Side-chain changes in a nanobody modelled against a Halococcus cupin

The target was a cupin from Halococcus, possibly a single domain of the full protein. Its binding site combined β-strands bearing aromatic and charged side chains with the neighboring loops. All structures and binding effects described here came from computation, and none was measured.

Target sequence: MSQRTEALLRRADGIEYEPVDAADGLEKGVLVDEARGAPNFAIRRFTLAAGGDVPKHTNEVEHEQYVLSGEYTVGIGDEEHTVSAGDSLLIPAGVVHWYRNEGEQEGAFICAVPNGDDAIELEE

Starting nanobody (VHH) sequence: DVQLVESGGGLVQPGGSLRLSCAYSGSGLSLIKVDWYRQAPGKERELVAGILVQILGTADSTNYADSVKGRFTISRDSAKNTVYLQMNSLKPEDTAVYYCNADMGSYEIMDDYWGQGTQVTVSS

Predicted complex (target, then binder):
Amino acid sequence: MSQRTEALLRRADGIEYEPVDAADGLEKGVLVDEARGAPNFAIRRFTLAAGGDVPKHTNEVEHEQYVLSGEYTVGIGDEEHTVSAGDSLLIPAGVVHWYRNEGEQEGAFICAVPNGDDAIELEE
Amino acid sequence: DVQLVESGGGLVQPGGSLRLSCAYSGSGLSLIKVDWYRQAPGKERELVAGILVQILGTADSTNYADSVKGRFTISRDSAKNTVYLQMNSLKPEDTAVYYCNADMGSYEIMDDYWGQGTQVTVSS
């Protein structure tokens, strides 16, 4: 341990959003994370443009998500789900998932992930 | 059409360094994962290093075979559509043809593709 955790407030208009290069119409805003003093997990806000999509992929840690707006499709493993504001998702580590916003409204969700860069060993 | 082109191989003395490149192209598809494999004469192809693009994650995930940990580093430059394998402290047993294998996909499909290979020879 090296530093006290300080309280932090970030105003919505102070969040910088960046396009996610592997996806179409997905932007990511980091709200709080380890670099800003959060010791255990990061919270991010994503927006998914109307007509946008995120390709099939996996992550090495689980993602907890909460839908803020819009109505869009999420593929998780072999299932597809239409989600809308107020819905919550758990995407387990290693499970293939994807997103598609077939509507005319921008989608948005909060995503929490554990801290760390945990590599999945694929050697055998 | 997806194309993968490896480059950067050559002849190097023990203790030397080489940087391999895997340039990828393919309209409508995003890079999801790249694995570097190698195959020495008379031996089976073996996994050397991998990088998984964590589209909603905090950072890409990397992994390495035990025989190259600490000597090889995999990285990517999405602006150049290229994945690199930096190989330091090369040994004669690293002599092999090196191949990149890339998973490329969209929300609908994901497939893997192989490059042609590039020769790395480590000898005095």

Residues were numbered sequentially along each chain, not by an antibody scheme. In the starting model, the binder's CDR1 lay against target A22, P55 and H57, CDR2 reached target K28, R44, F46, H57 and Y99, and CDR3 met target D53, K56, W98 and R100. Each mutant was made from the current lead, initially the starting design, and compared with it. All changes were in the binder.

Mutant 1. S106→H in CDR3 ranked far worse. The serine had formed a backbone-to-backbone hydrogen bond with target K56, whereas the mutant could not be placed reliably on the target. Histidine has the same backbone groups, so its bulkier ring may have prevented the close approach of the two chains.

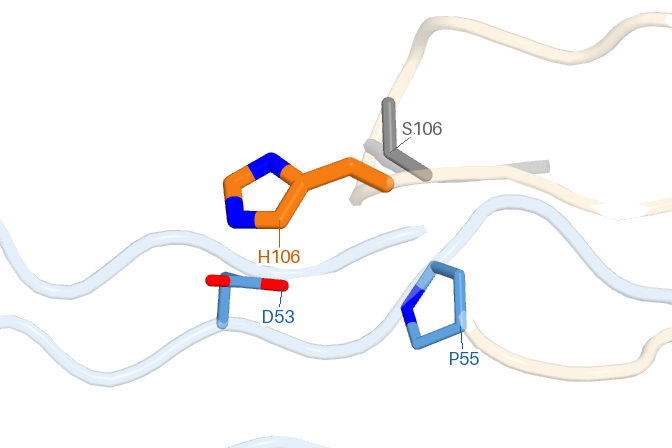
S106→H near target D53 and P55, with the old side chain in gray, the new one in orange and target residues in blue. In every panel, a dashed line is a polar contact in that particular model; the text goes by what most predictions agree on, which may be fewer bonds.

Mutant 2. I32→Q + Q54→W was computed to be strongly unfavorable. I32 in CDR1 had rested against target P55 and H57, and Q54 in CDR2 had hydrogen-bonded to the backbone of target E60. No dependable binding geometry emerged. A polar amide on a ring-lined patch and a large indole beside a polar loop were both plausible liabilities, but their effects could not be separated.

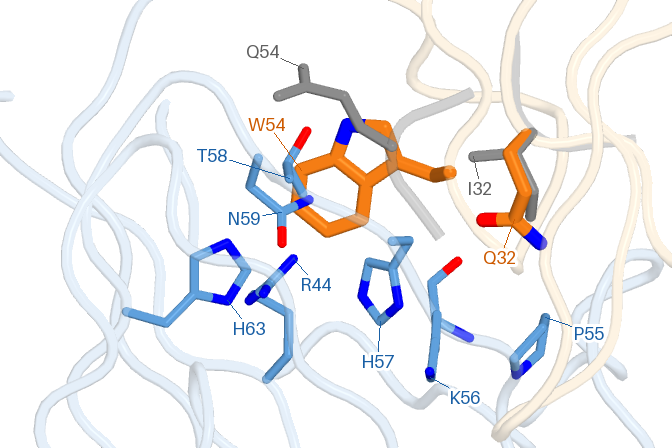
I32→Q + Q54→W laid onto the earlier design's pose, with target R44, P55 to N59 and H63.

Mutant 3. With Q54→I alone, predicted affinity fell sharply. Isoleucine could not reproduce the glutamine's hydrogen bond to target E60, and the binder's position became uncertain. A branched, hydrophobic side chain probably suited this polar stretch of target loop poorly.

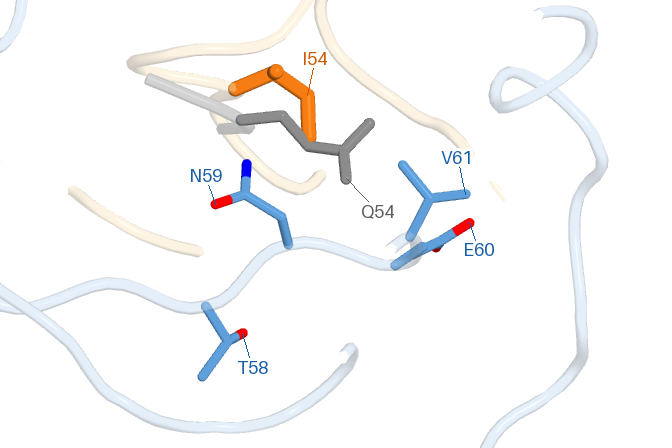
Q54→I beside target T58, N59, E60 and V61.

Mutant 4. G105→F in CDR3 was predicted to be very harmful. The glycine had only grazed target P55, and with phenylalanine no trustworthy complex was obtained. The light original contact evidently did not mean that there was room for an aromatic ring.

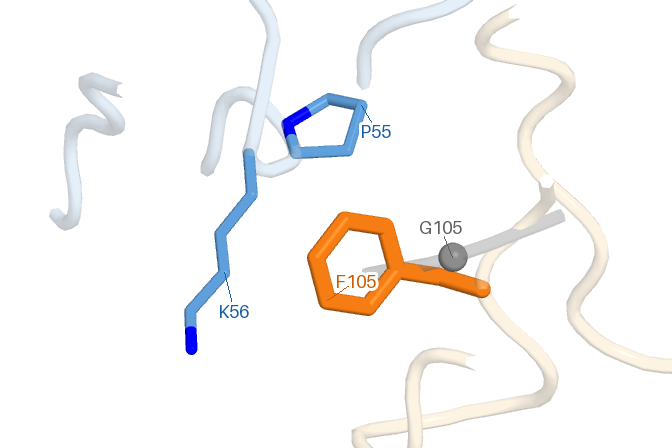
G105→F laid onto the earlier design's pose, beside target P55 and K56.

Mutant 5. I32→Q + S106→Y ranked much worse. Neither the contact of I32 with target P55 and H57 nor the backbone pairing of S106 with target K56 could be confirmed, because the binding mode was unresolved. The result agreed with a ring being unwelcome at position 106, although the glutamine could also have been responsible.

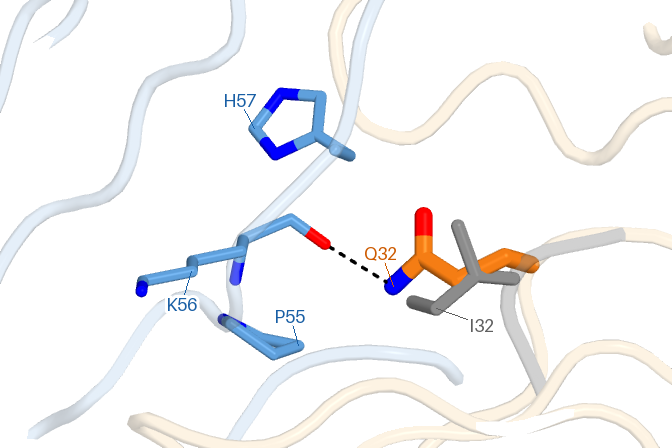
I32→Q beside target P55, K56 and H57.

Mutant 6. L52→S + Y107→R was predicted to weaken binding greatly. L52 in CDR2 had merely brushed target T58, while Y107 in CDR3 had lain against target D53, W98 and R100 and hydrogen-bonded to R100. The mutant had no credible placement. Arginine may have sacrificed aromatic packing and brought like charge near R100, but the serine's share was unknown. The starting design remained the current lead.

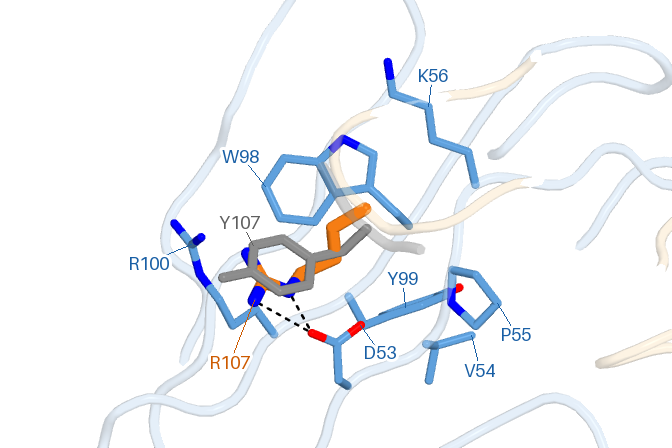
Y107→R among target D53, K56, W98 and R100.

Mutant 7. M110→L in CDR3 was computed to be favorable. Methionine had made only glancing contact with target K56, whereas leucine settled against it. Lysine offers a hydrocarbon stem below its charged tip, and the less flexible leucine may have covered it better. This mutant became the current lead.

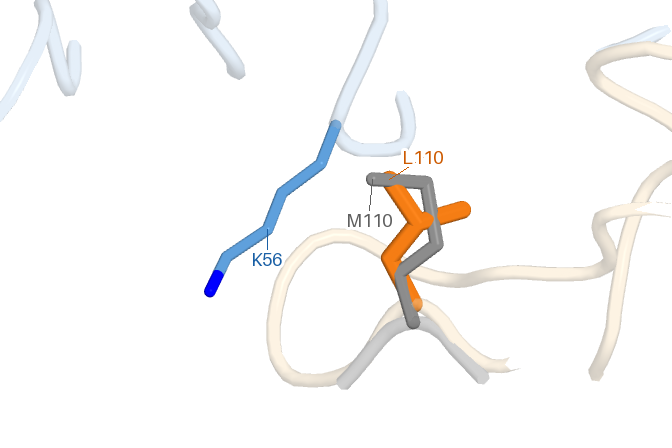
M110→L beside target K56.

Mutant 8. Predicted affinity rose with Y107→W. Tryptophan kept the packing against target D53, W98 and R100 but lost the tyrosine's hydrogen bond to R100, and binder S30 gained contact with target P55. A broad aromatic face thus appeared to matter more here than the hydroxyl, as might be expected beside an indole and a flat guanidinium group. W107 was carried forward with L110.

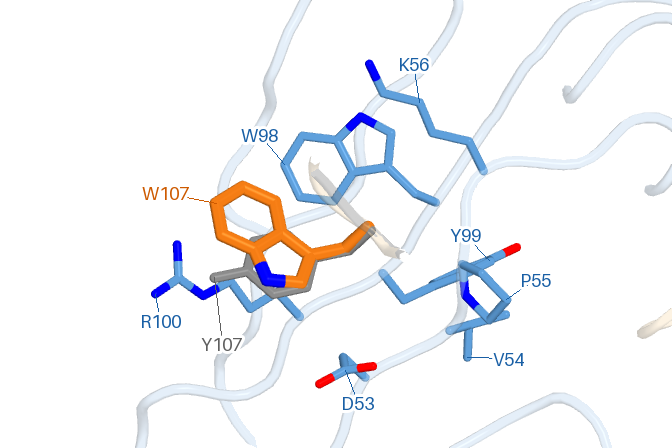
Y107→W among target D53, K56, W98 and R100.

Mutant 9. I55→M in CDR2 ranked far below the current lead. Isoleucine had nestled against target A22, P55 and H57, and methionine left the complex poorly defined. Since both are hydrophobic, the compact, β-branched shape was probably what suited this spot.

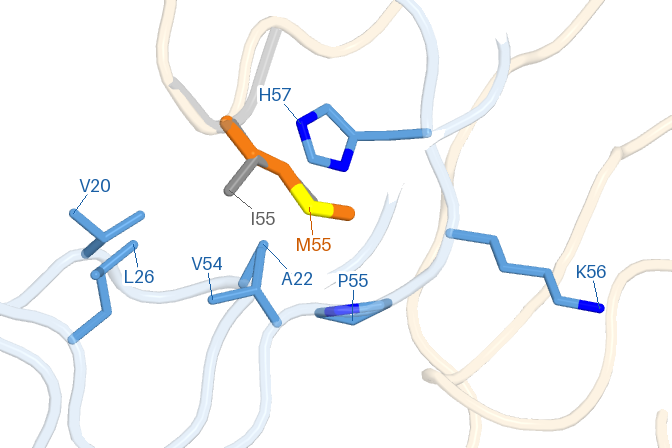
I55→M near target A22, L26, P55 and H57.

Mutant 10. L56→G in CDR2 was predicted to be highly harmful. In the current lead, leucine had fitted among target F46, H57, H63 and Y99, with its backbone hydrogen-bonded to R44 and H63. The mutant could not be positioned with any certainty. Glycine presumably left this aromatic pocket empty and loosened the loop.

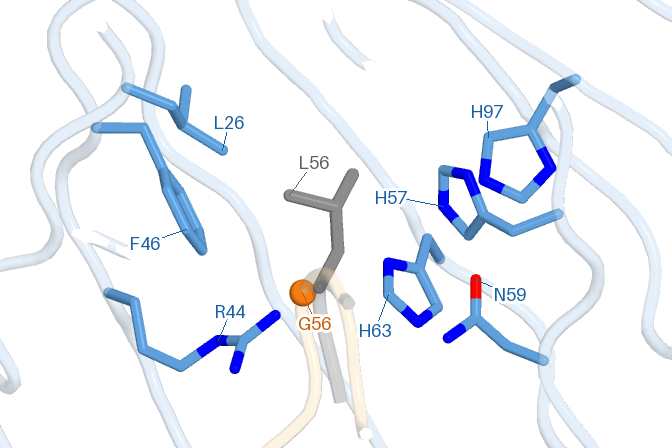
L56→G with target R44, F46, H57 and H63.

Mutant 11. G57→D in CDR2 was computed to be very unfavorable. Aspartate retained the backbone hydrogen bond to target K28, hydrogen-bonded to target N59 and H63, and lay against N59. Binder framework residues L47 and N63 gained contacts in the target's I120 to L122 tail, while binder Q54 lost its bond to target E60. The added contacts did not explain the outcome, though partly burying a charge or losing glycine's backbone freedom may have been costly.

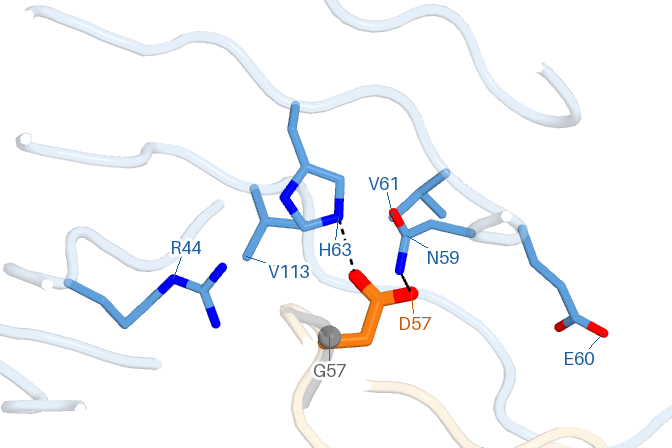
G57→D near target R44, N59, E60 and H63.

Mutant 12. Q54→D + G105→A was predicted to strengthen binding. D54 gave up the hydrogen bond to target E60 and only skimmed target K28, while A105 packed against target K56, where glycine had just grazed P55. The binder's G57 backbone gained a hydrogen bond to target R44. Binder S30 and I55 lost contact with target P55, and binder S61 lost its bond to E60. The bonds to E60 therefore seemed dispensable. A methyl group at 105 and an acid near K28 were both plausible benefits, but neither was tested alone. Both changes entered the current lead.

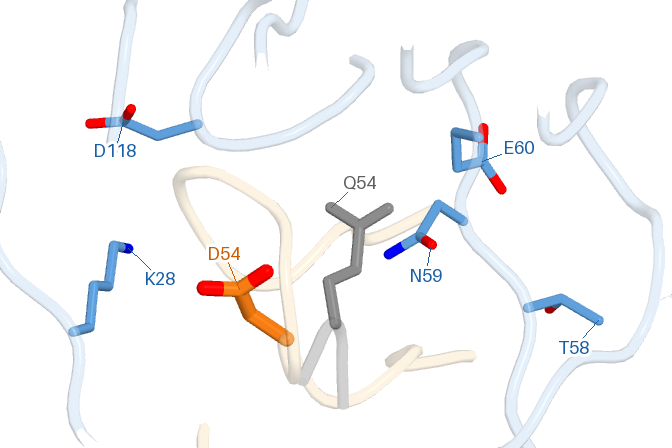
Q54→D with target K28, T58, N59, E60 and D118.

Mutant 13. L56→H ranked far worse. Like leucine, histidine contacted target F46 and H57 and made a backbone hydrogen bond to R44. It traded packing against Y99 for packing against H63 and H97, and hydrogen-bonded to target H57, H63, H97 and Y99. Binder R76 also formed a salt bridge with target D21. These gains did not account for the result. Possibly the new bonds failed to repay the cost of removing water from a polar ring in a pocket better filled by leucine.

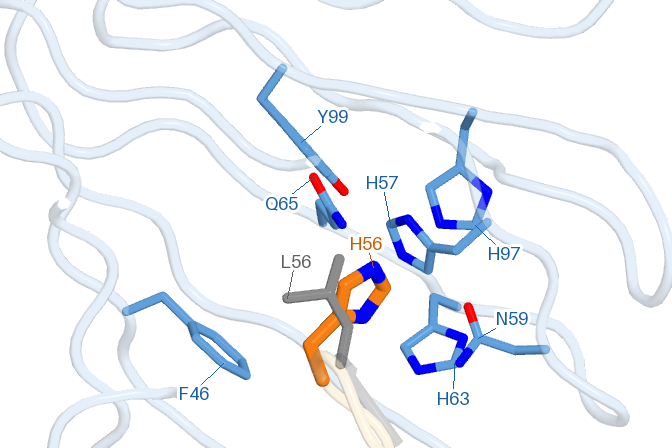
L56→H among target F46, H57, H63, H97 and Y99.

Mutant 14. L56→G, now in the lead carrying D54 and A105, was again computed to be unfavorable, though by a smaller margin. The binder shifted, packing against target F46, H57 and Y99 disappeared, and the backbone at position 56 bonded to target K28 instead of R44. Binder I55 regained contact with target P55, but I32 lost it, and G57 lost its bond to R44. Leucine thus appeared both to fill the pocket and to hold the surrounding loops in register.

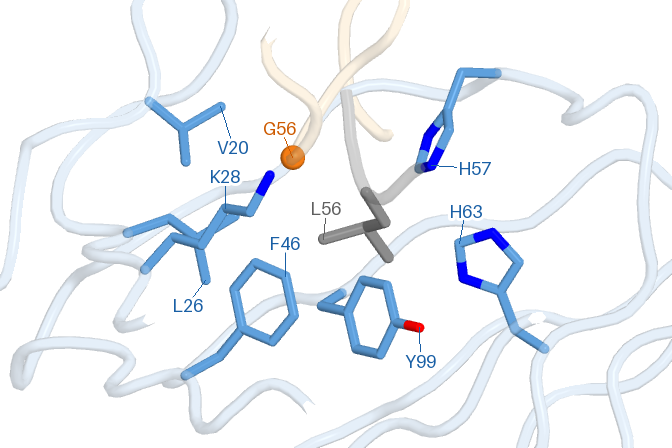
L56→G with target K28, F46, H57, H63 and Y99.

Mutant 15. For S30→N + S106→F, predicted affinity dropped steeply. S30 in CDR1 had touched target A22 and hydrogen-bonded to its backbone, and S106 had paired with the backbone of target K56. No convincing arrangement was found for the mutant. Every ring tried at position 106 had accompanied a large predicted loss, although the asparagine's contribution here remained unknown.

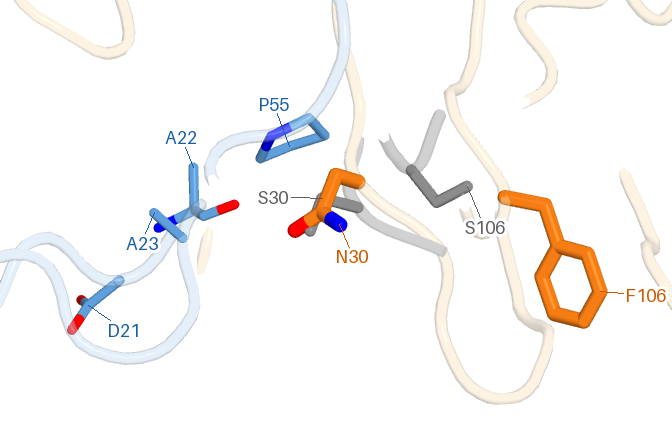
S30→N + S106→F near target D21, A22, A23 and P55.

The best design overall was mutant 12, which carried Q54→D + G105→A + Y107→W + M110→L. It ranked far better than the starting design, and its interface was predicted with moderate confidence.

Final sequence: DVQLVESGGGLVQPGGSLRLSCAYSGSGLSLIKVDWYRQAPGKERELVAGILVDILGTADSTNYADSVKGRFTISRDSAKNTVYLQMNSLKPEDTAVYYCNADMASWEILDDYWGQGTQVTVSS

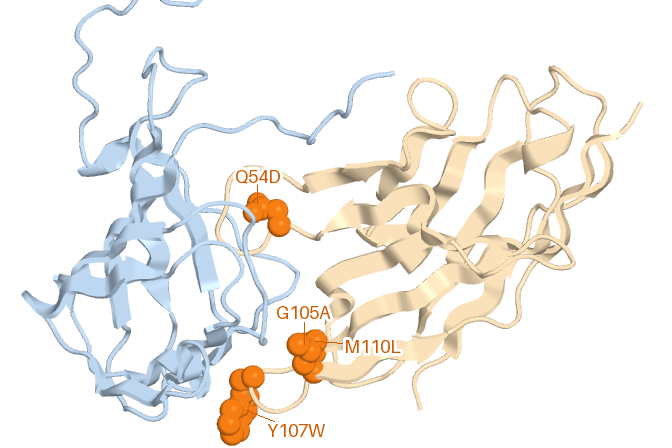
The whole final complex, with the target in pale blue, the binder in pale orange and side chains differing from the start as orange spheres.

For this target, the predictions favored a binder with leucine at 56 in the pocket of target F46, H57 and Y99, followed by glycine at 57, with backbone hydrogen bonds to target K28 and R44. Branched hydrophobic I55 covered target A22 and H57. I32 and S30 completed that region, although neither was changed alone. In CDR3, the predictions favored a broad aromatic at 107 against target D53, W98 and R100, leucine at 110 against target K56, and small residues at 105 and 106, with the backbones of S106 and E108 bonded to K56. Aspartate at 54 was favored in combination with A105. The changes to avoid were rings at 105 or 106, bulky hydrophobic residues at 54, methionine at 55, glycine or histidine at 56, and aspartate at 57. Close nonpolar fit with preserved backbone bonds was generally predicted to help more than additional side-chain hydrogen bonds.